Interviewer: The target is ATP synthase subunit delta from a Deltaproteobacteria bacterium, with this sequence: MKNLILAKRYARALLTIGQEDKKYKKYGEELDVFVGFLKENPEVENAISNPRYPVENRQNVLKIIVEKLGLSNAVQRFLALVLEKKRMPYIASICECYHSLVDDLENISRAKIISAVPLEEKALSSITNALEKIVGRKIIAETETDSDIIGGVIAKVGDLVFDGSVKTQLLNIKENLKRGE

The starting minibinder is: SRRLRRFFEELLNNGDKKVVKEFLEEEGLSKKAVRKIMRLLGRLAKNGDDDDDDEFDKAIERLARELRKHFSEEDFIFLFLEFVSMFIGDEDQ

Co-folded model of the target and the binder:
């Protein structure tokens, strides 16, 4: 709860810098690289996040990492601040919030499209275009296959669910019978 | 930079608006610019611990725009991040 508010505010600070210099997408990619590096190297993550280690040592390790990864000055300064304020354990949440804020800035909604079998590119494009018209935002689709679906497609966009499964088709037939005879 | 670090060290020890105002004046900002920045910092302070993220976000955006007019990119990034971090809520350990 409060950790999400904290993470969002750190993410907003970096996004604000990235909006002014127009590099906010690049900064998001750099956060991903950094978080990914920590996930692949748990001992390094512990070395910079564990408050039992002296802060100077943690800062030295961070400096080595950001130089190795070739991160921009803004992201290097941002990560140094996060470490100085003892917020490095929240860096993955900050990164997630950052991407959510970038999506909002670009008027993008992310959709999960679930189908019984993998969708052909044309079918995926048609579903995505239909969702864009309904939602009024650009849709970036993530596809998932679930063989337990009896047929059709389910699309989830935020709290909205668009169910093109057999169940939804039966409900539509029922609704049409009530209306028109 | 070293002068910016000294400024924030004094601010942490003193905790007074006057320190911020004097720093900005020493950096050559006009009285109008200083007053605008001080007002924005005040809005961050008022909205730092409440649920009003819209007002906090607006103050952050306006602060960045104003600071960028007066400082190099490196100094702007340092100042902006340090100022904002002072008002991001505190989570007890």
């Amino acid at each position: 709860m409060k950790n999400l508010i904290l993470a969002k505010r750190y993410a907003r600070a970096l996004l604000t810098i990235g909006q002014e210099d127009k590099k906010y997408k690049k900064y998001g990619e750099e956060l991903d690289v950094f978080v990914g590096f920590l996930k692949e190297n748990p001992e390094v993550e512990n070395a910079i996040s564990n408050p039992r280690y002296p802060v100077e040592n943690r800062q030295n390790v961070l400096k080595i990492i950001v130089e190795k990864l070739g991160l921009s000055n803004a992201v290097q300064r941002f990560l140094a601040l996060v470490l100085e304020k003892k917020r490095m354990p929240y860096i993955a949440s900050i990164c997630e919030c950052y991407h959510s804020l970038v999506d909002d800035l670009e008027n993008i909604s992310r959709a999960k499209i679930i189908s019984a079998v993998p969708l052909e590119e044309k079918a995926l494009s048609s579903i995505t275009n239909a969702l864009e018209k309904i939602v009024g935002r650009k849709i970036i689709a993530e596809t998932e296959t679930d063989s337990d679906i009896i047929g059709g497609v389910i699309a989830k966009v935020g709290d909205l669910v668009f169910d093109g499964s057999v169940k939804t088709q039966l409900l539509n037939i029922k609704e049409n019978l009530k209306r028109g005879e | 930079s070293r002068r910016l670090r000294r400024f924030f060290e004094e601010l942490l020890n003193n905790g007074d608006k006057k320190v911020v105002k004097e720093f900005l004046e020493e950096e050559g900002l006009s009285k109008k610019a200083v007053r605008k920045i001080m007002r924005l910092l005040g809005r961050l302070a008022k909205n730092g611990d409440d649920d009003d993220d819209d007002e906090f976000d607006k103050a952050i955006e306006r602060l960045a725009r104003e600071l960028r007019k007066h400082f190099s990119e490196e100094d702007f990034i340092f100042l902006f991040l340090e100022f904002v971090s002072m008002f991001i809520g505190d989570e007890d350990q």

Designer: All structures and binding outcomes here are computed, not measured.

Interviewer: The first round swaps binder N to Q at position 47 and R to H at position 68. What is the expected outcome?

Designer: Binding is likely much impaired, so the start remains the incumbent. Binder N47 has a backbone hydrogen bond to target R9, and R68 rests against target E20. The variant sits differently, with Q47 grazing target K178 and H68 hydrogen-bonding to the backbone of target I150. Neither swap can be blamed alone.

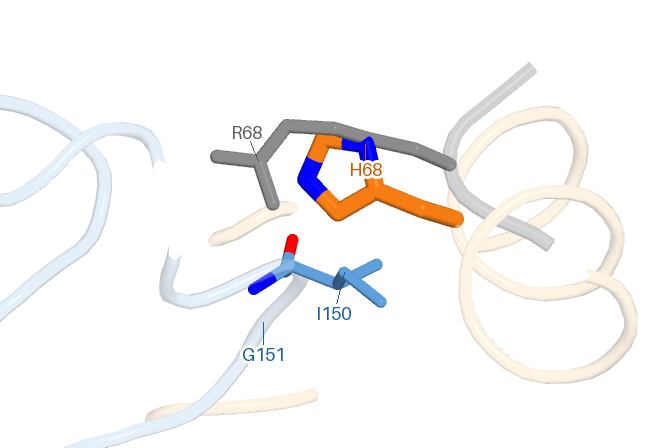
R to H at position 68 near target I150 and G151, overlaid in the variant's pose, with the old side chain gray, the new orange and target residues blue. Here and below, any dashes link polar atoms that lie close in one sampled model; a bond that most other predictions lack is treated as absent in the text.

Interviewer: True or false: F to L at position 76 with E to Y at position 91 changes binding very little.

Designer: False; predicted binding deteriorates sharply. Binder F76 skims target I17, and loop residue E91 touches target K2. In the variant's different pose, L76 meets target G151, G152 and V166, while Y91 finds hydrophobic target I134, L160 and F162. New contacts need not mean a better interface.

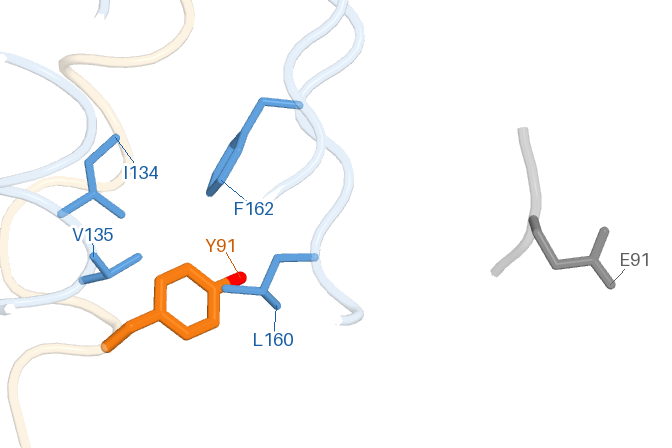
E to Y at position 91 near target I134, L160 and F162, overlaid in the variant's pose.

Interviewer: Would E to K at position 73, again with E to Y at position 91, be preferred over the incumbent?

Designer: No; neither design is predicted to bind better, so the incumbent stays. Binder K73 turns repulsion from target D21 into a salt bridge but approaches positive target K23, perhaps cancelling the gain. Y91 still touches target K2. Its tolerance here casts suspicion on L76 in the previous round.

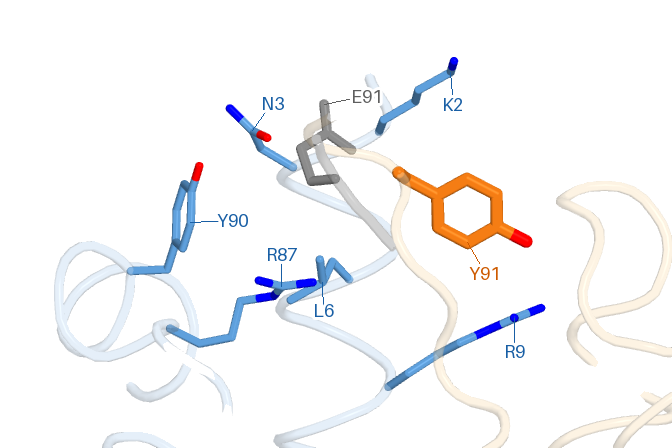
E to Y at position 91 near target K2, L6, R87 and Y90.

Interviewer: How would you characterise the impact of D to P at position 49 and A to D at position 64?

Designer: The modelled bound state is greatly destabilised, with no reliable placement. Originally, binder D49 brushes target R9, and A64 lies at the edge of target T16 and E20. Proline may constrain the loop, or aspartate may repel that glutamate.

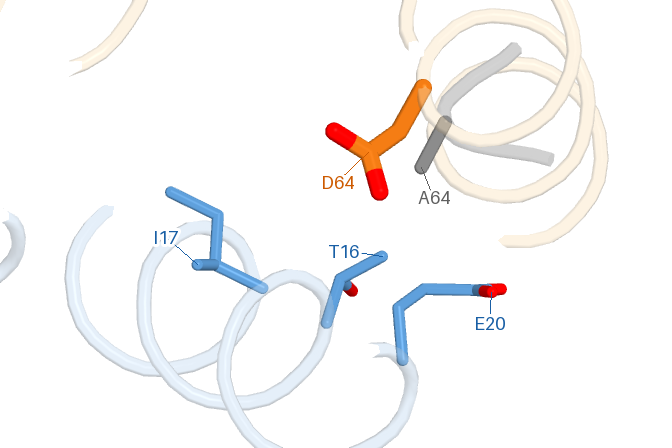
A to D at position 64 near target T16, I17 and E20, overlaid in the incumbent's pose.

Interviewer: What's the outcome of N to Y at position 47 and E to Y at position 73?

Designer: No meaningful shift in predicted binding, so neither is kept. Binder position 47 loses its bond to target R9, and Y73 leaves target D21 for V117, L119 and E120 as the pose changes. The contacts don't explain why this relocation costs so little.

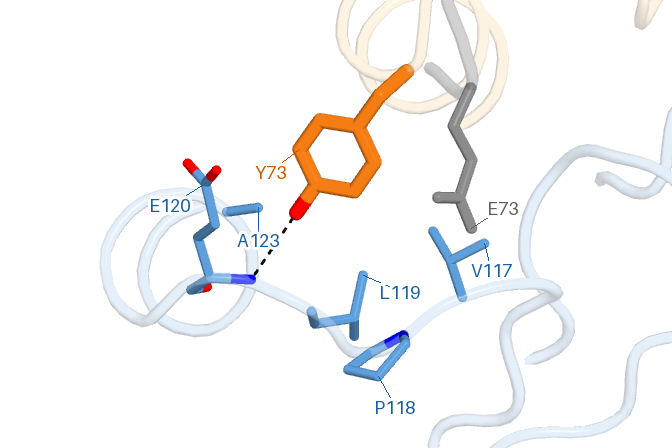
E to Y at position 73 near target V117, L119 and E120, overlaid in the variant's pose.

Interviewer: How do R to S at position 5, I to V at position 77 and E to G at position 91 alter the interaction?

Designer: They leave the predicted interaction essentially unaltered, and the incumbent stands. The smaller binder V77 still reaches target I17, A74 and R77. S5 removes a positive charge near target R77, while G91 gives up target K2. These effects may be minor or may offset each other.

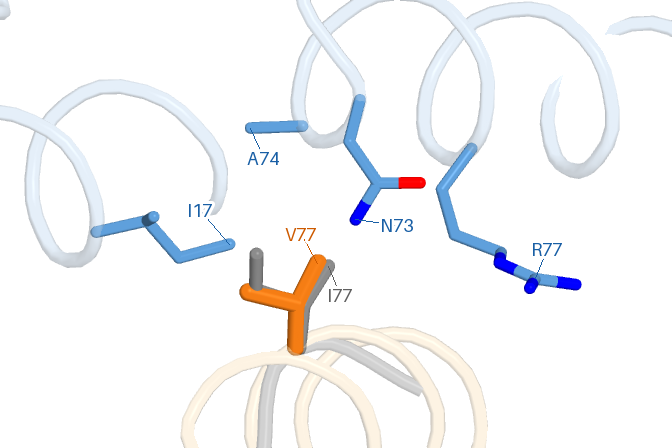
I to V at position 77 near target I17, A74 and R77.

Interviewer: What do you expect from F to K at position 76, L to Q at position 81 and I to W at position 88?

Designer: Binding is likely severely impaired, and the pose is uncertain. Binder L81 nestles among target I17, R77, F78 and L81, while I88 lies against target L6, R9 and Y10. Glutamine adds polarity, tryptophan adds bulk, and K76 brings charge near target I17. Any could disrupt this largely hydrophobic packing.

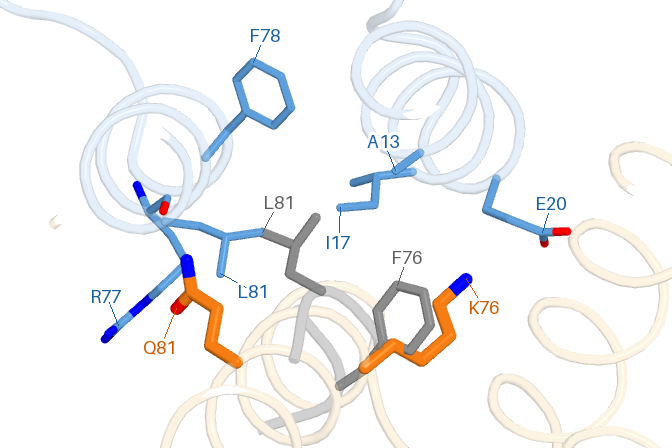
L to Q at position 81 and F to K at position 76 near target I17, F78 and L81, overlaid in the incumbent's pose.

Interviewer: True or false: V to A at position 20, G to A at position 48 and D to E at position 53 change binding very little.

Designer: False; predicted binding improves, making this the incumbent. Binder A48 retains the backbone bond to target R9, and E53 bridges to R9 alone, where D53 also reaches target K8. Target R9 gains backbone bonds from binder F87 and I88 and loses one from D50. Position 20 has no lasting contact either way. Alanine and glutamate suit helices better than the residues they replace, which may help, but no swap is isolated.

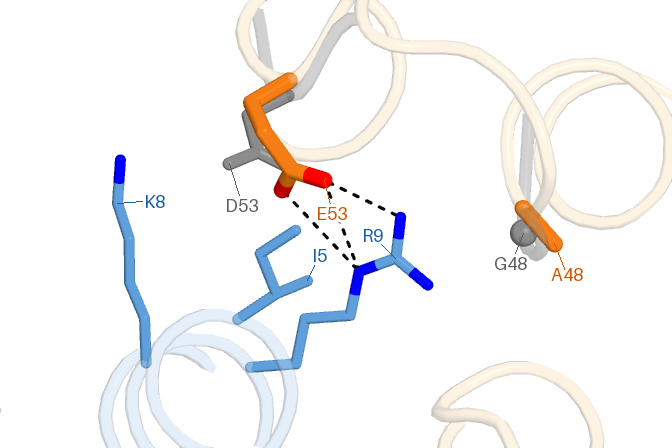
D to E at position 53 and G to A at position 48 near target I5, K8 and R9.

Interviewer: Would L to M at position 12, D to M at position 90 and E to D at position 91 be preferred?

Designer: No; predicted binding is similar, so they are dropped. Binder M12 loses a faint contact with target K85. M90 forfeits the salt bridge to target R87, but binder D92 takes it over, while D91 trades target Y90 for a bridge to K2. Neighbouring acids seem able to cover for each other.

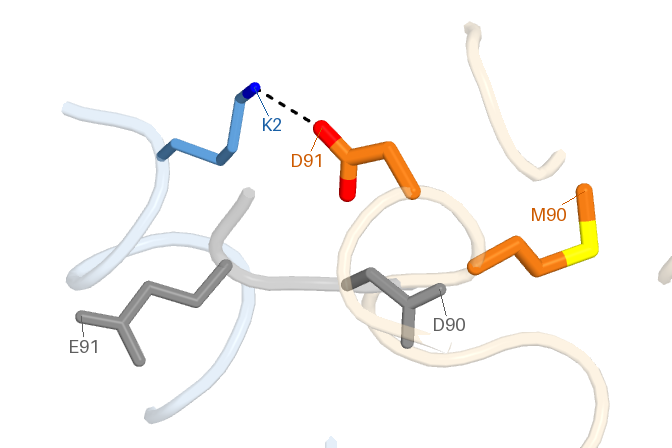
E to D at position 91 and D to M at position 90 with target K2, overlaid in the variant's pose.

Interviewer: How do R to Q at position 5, D to S at position 57 and L to Q at position 81 affect the bound state?

Designer: It is strongly destabilised in the prediction. Binder Q5 removes a like charge near target R77, and S57 reduces the salt bridge with target R12 to a hydrogen bond. Q81 bonds to the backbone of target A74 and still touches I17 and F78, but loses packing against target R77 and L81. Both variants carrying Q81 fare badly, suggesting this patch prefers a hydrophobic residue.

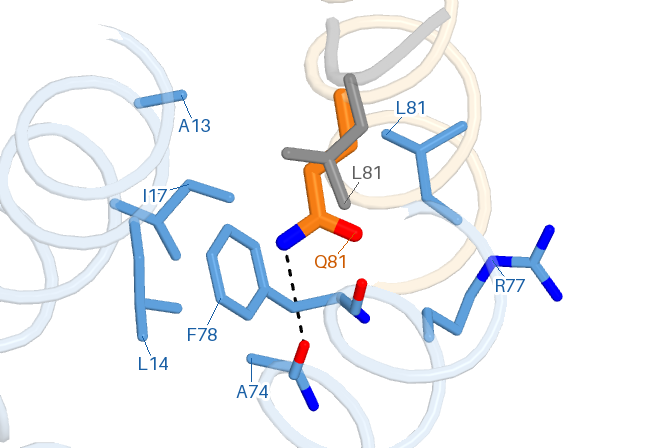
L to Q at position 81 near target I17, A74, R77, F78 and L81.

Interviewer: What's the outcome of D to N at position 57 and E to Q at position 82?

Designer: No meaningful shift is predicted, and the incumbent holds. Binder N57 replaces the bridge to target R12 with a hydrogen bond, while Q82 turns repulsion from target E84 into another. Losing that bridge appears tolerable, unless the second swap compensates.

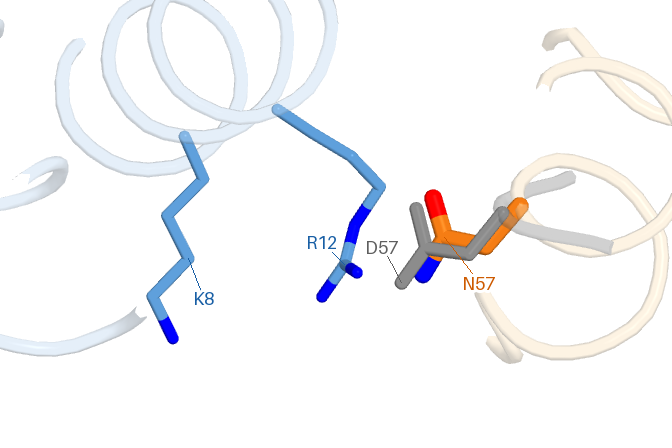
D to N at position 57 near target K8 and R12.

Interviewer: State how F to R at position 7 and F to H at position 80 alter the interaction.

Designer: The predicted interaction is enhanced, and both join the incumbent. Binder F80 lies against target A13, T16 and I17; H80 keeps I17 and hydrogen-bonds to T16. A polar ring plausibly suits a spot where a hydroxyl borders hydrophobic surface. Binder E74 also gains a bridge to target R77, and packing shifts, with binder F76 replacing R68 against target E20. Position 7 has no persistent target contact before or after, but could contribute indirectly.

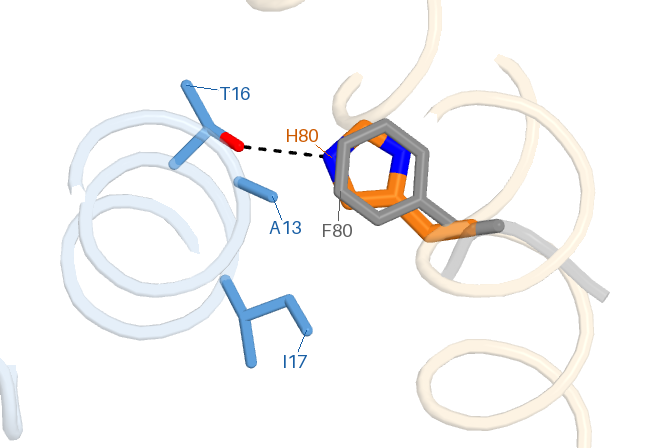
F to H at position 80 near target A13, T16 and I17.

Interviewer: What is expected of E to G at position 61, S to A at position 85 and F to L at position 87?

Designer: Binding is likely impaired, so none is kept. Binder G61 largely loses the contact with target T16 and may loosen its helix. L87 loses the backbone bond to target R9. A85 touches target K85 as well as L81, apparently without making up the difference.

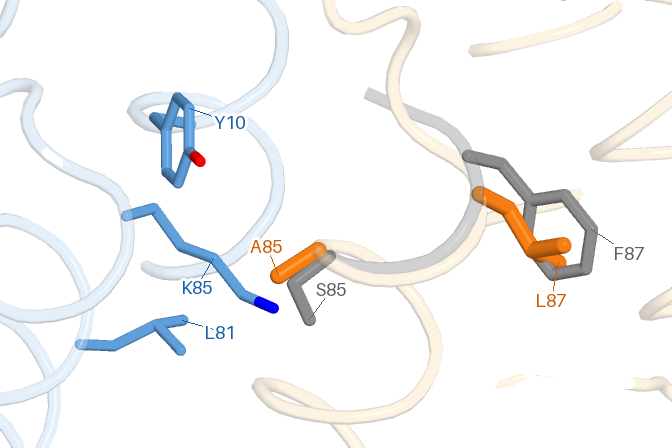
S to A at position 85 and F to L at position 87 near target Y10, L81 and K85.

Interviewer: True or false: E to K at position 9, I to M at position 60 and E to D at position 74 change binding very little.

Designer: True, as predicted binding goes, so the incumbent stays. Binder K9 gains a bridge to target E84, and M60 adds target A13 to R12 and T16. The shorter D74 exchanges its bridge to target R77 for a hydrogen bond to N73, possibly offsetting those gains.

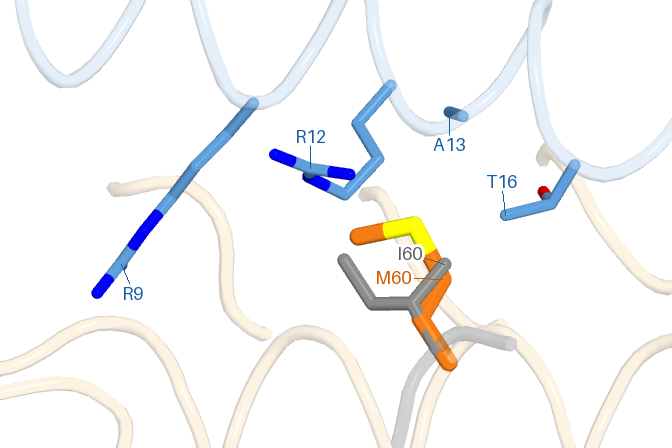
I to M at position 60 near target R9, R12, A13 and T16.

Interviewer: Would E to I at position 22, I to M at position 60 and E to L at position 73 be preferred?

Designer: No; neither design is expected to bind better. Binder position 22 stays off the interface, and L73 touches target D21 without the former repulsion. M60 again reaches target A13, but binder L81 and V84 lose it, so methionine may merely redistribute packing.

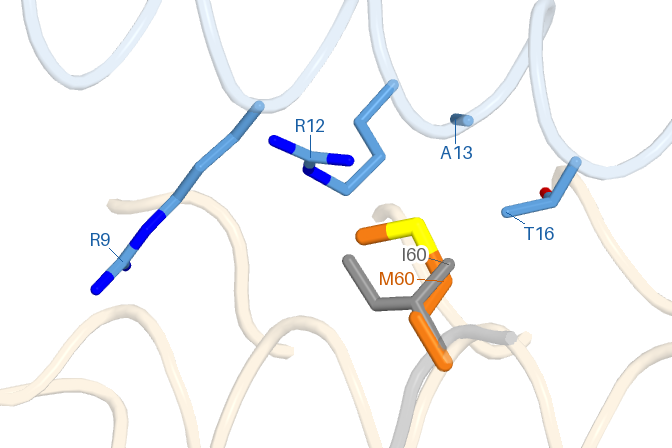
I to M at position 60 beside target R9, R12, A13 and T16.

Interviewer: Which design is best overall?

Designer: The incumbent from round twelve, which is predicted to bind better than the start. It carries R7, A20, A48, E53 and H80: SRRLRRRFEELLNNGDKKVAKEFLEEEGLSKKAVRKIMRLLGRLAKNADDDDEDEFDKAIERLARELRKHFSEEDFIFLHLEFVSMFIGDEDQ

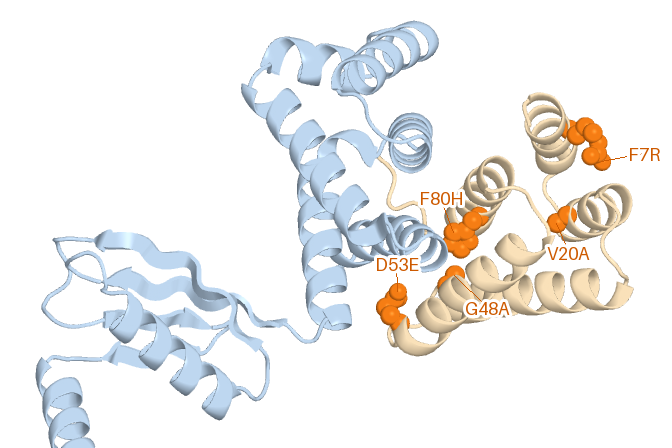
The final complex, with the target pale blue, the binder pale orange and side chains differing from the start as orange spheres.

Interviewer: What does this target want from a binder?

Designer: The predictions favour hydrophobic side chains at binder positions 77 and 81, around target I17, and at 88, against target L6 and Y10. They favour surrounding target R9 with an acid at binder 53 and backbone bonds from 48, 87 and 88. A hydrogen-bonding ring at binder 80 appears to suit target T16. Acids at binder 57 and 74 pair with target R12 and R77, though both bridges seem negotiable.

Because the swaps come in groups, the cautions are inferences: avoid glutamine at binder 81, and be wary of replacing F76 or introducing proline at 49, glycine at 61 or aspartate at 64. Variants that relieve like-charge pairings at binder 5, 73 or 82 show no predicted gain.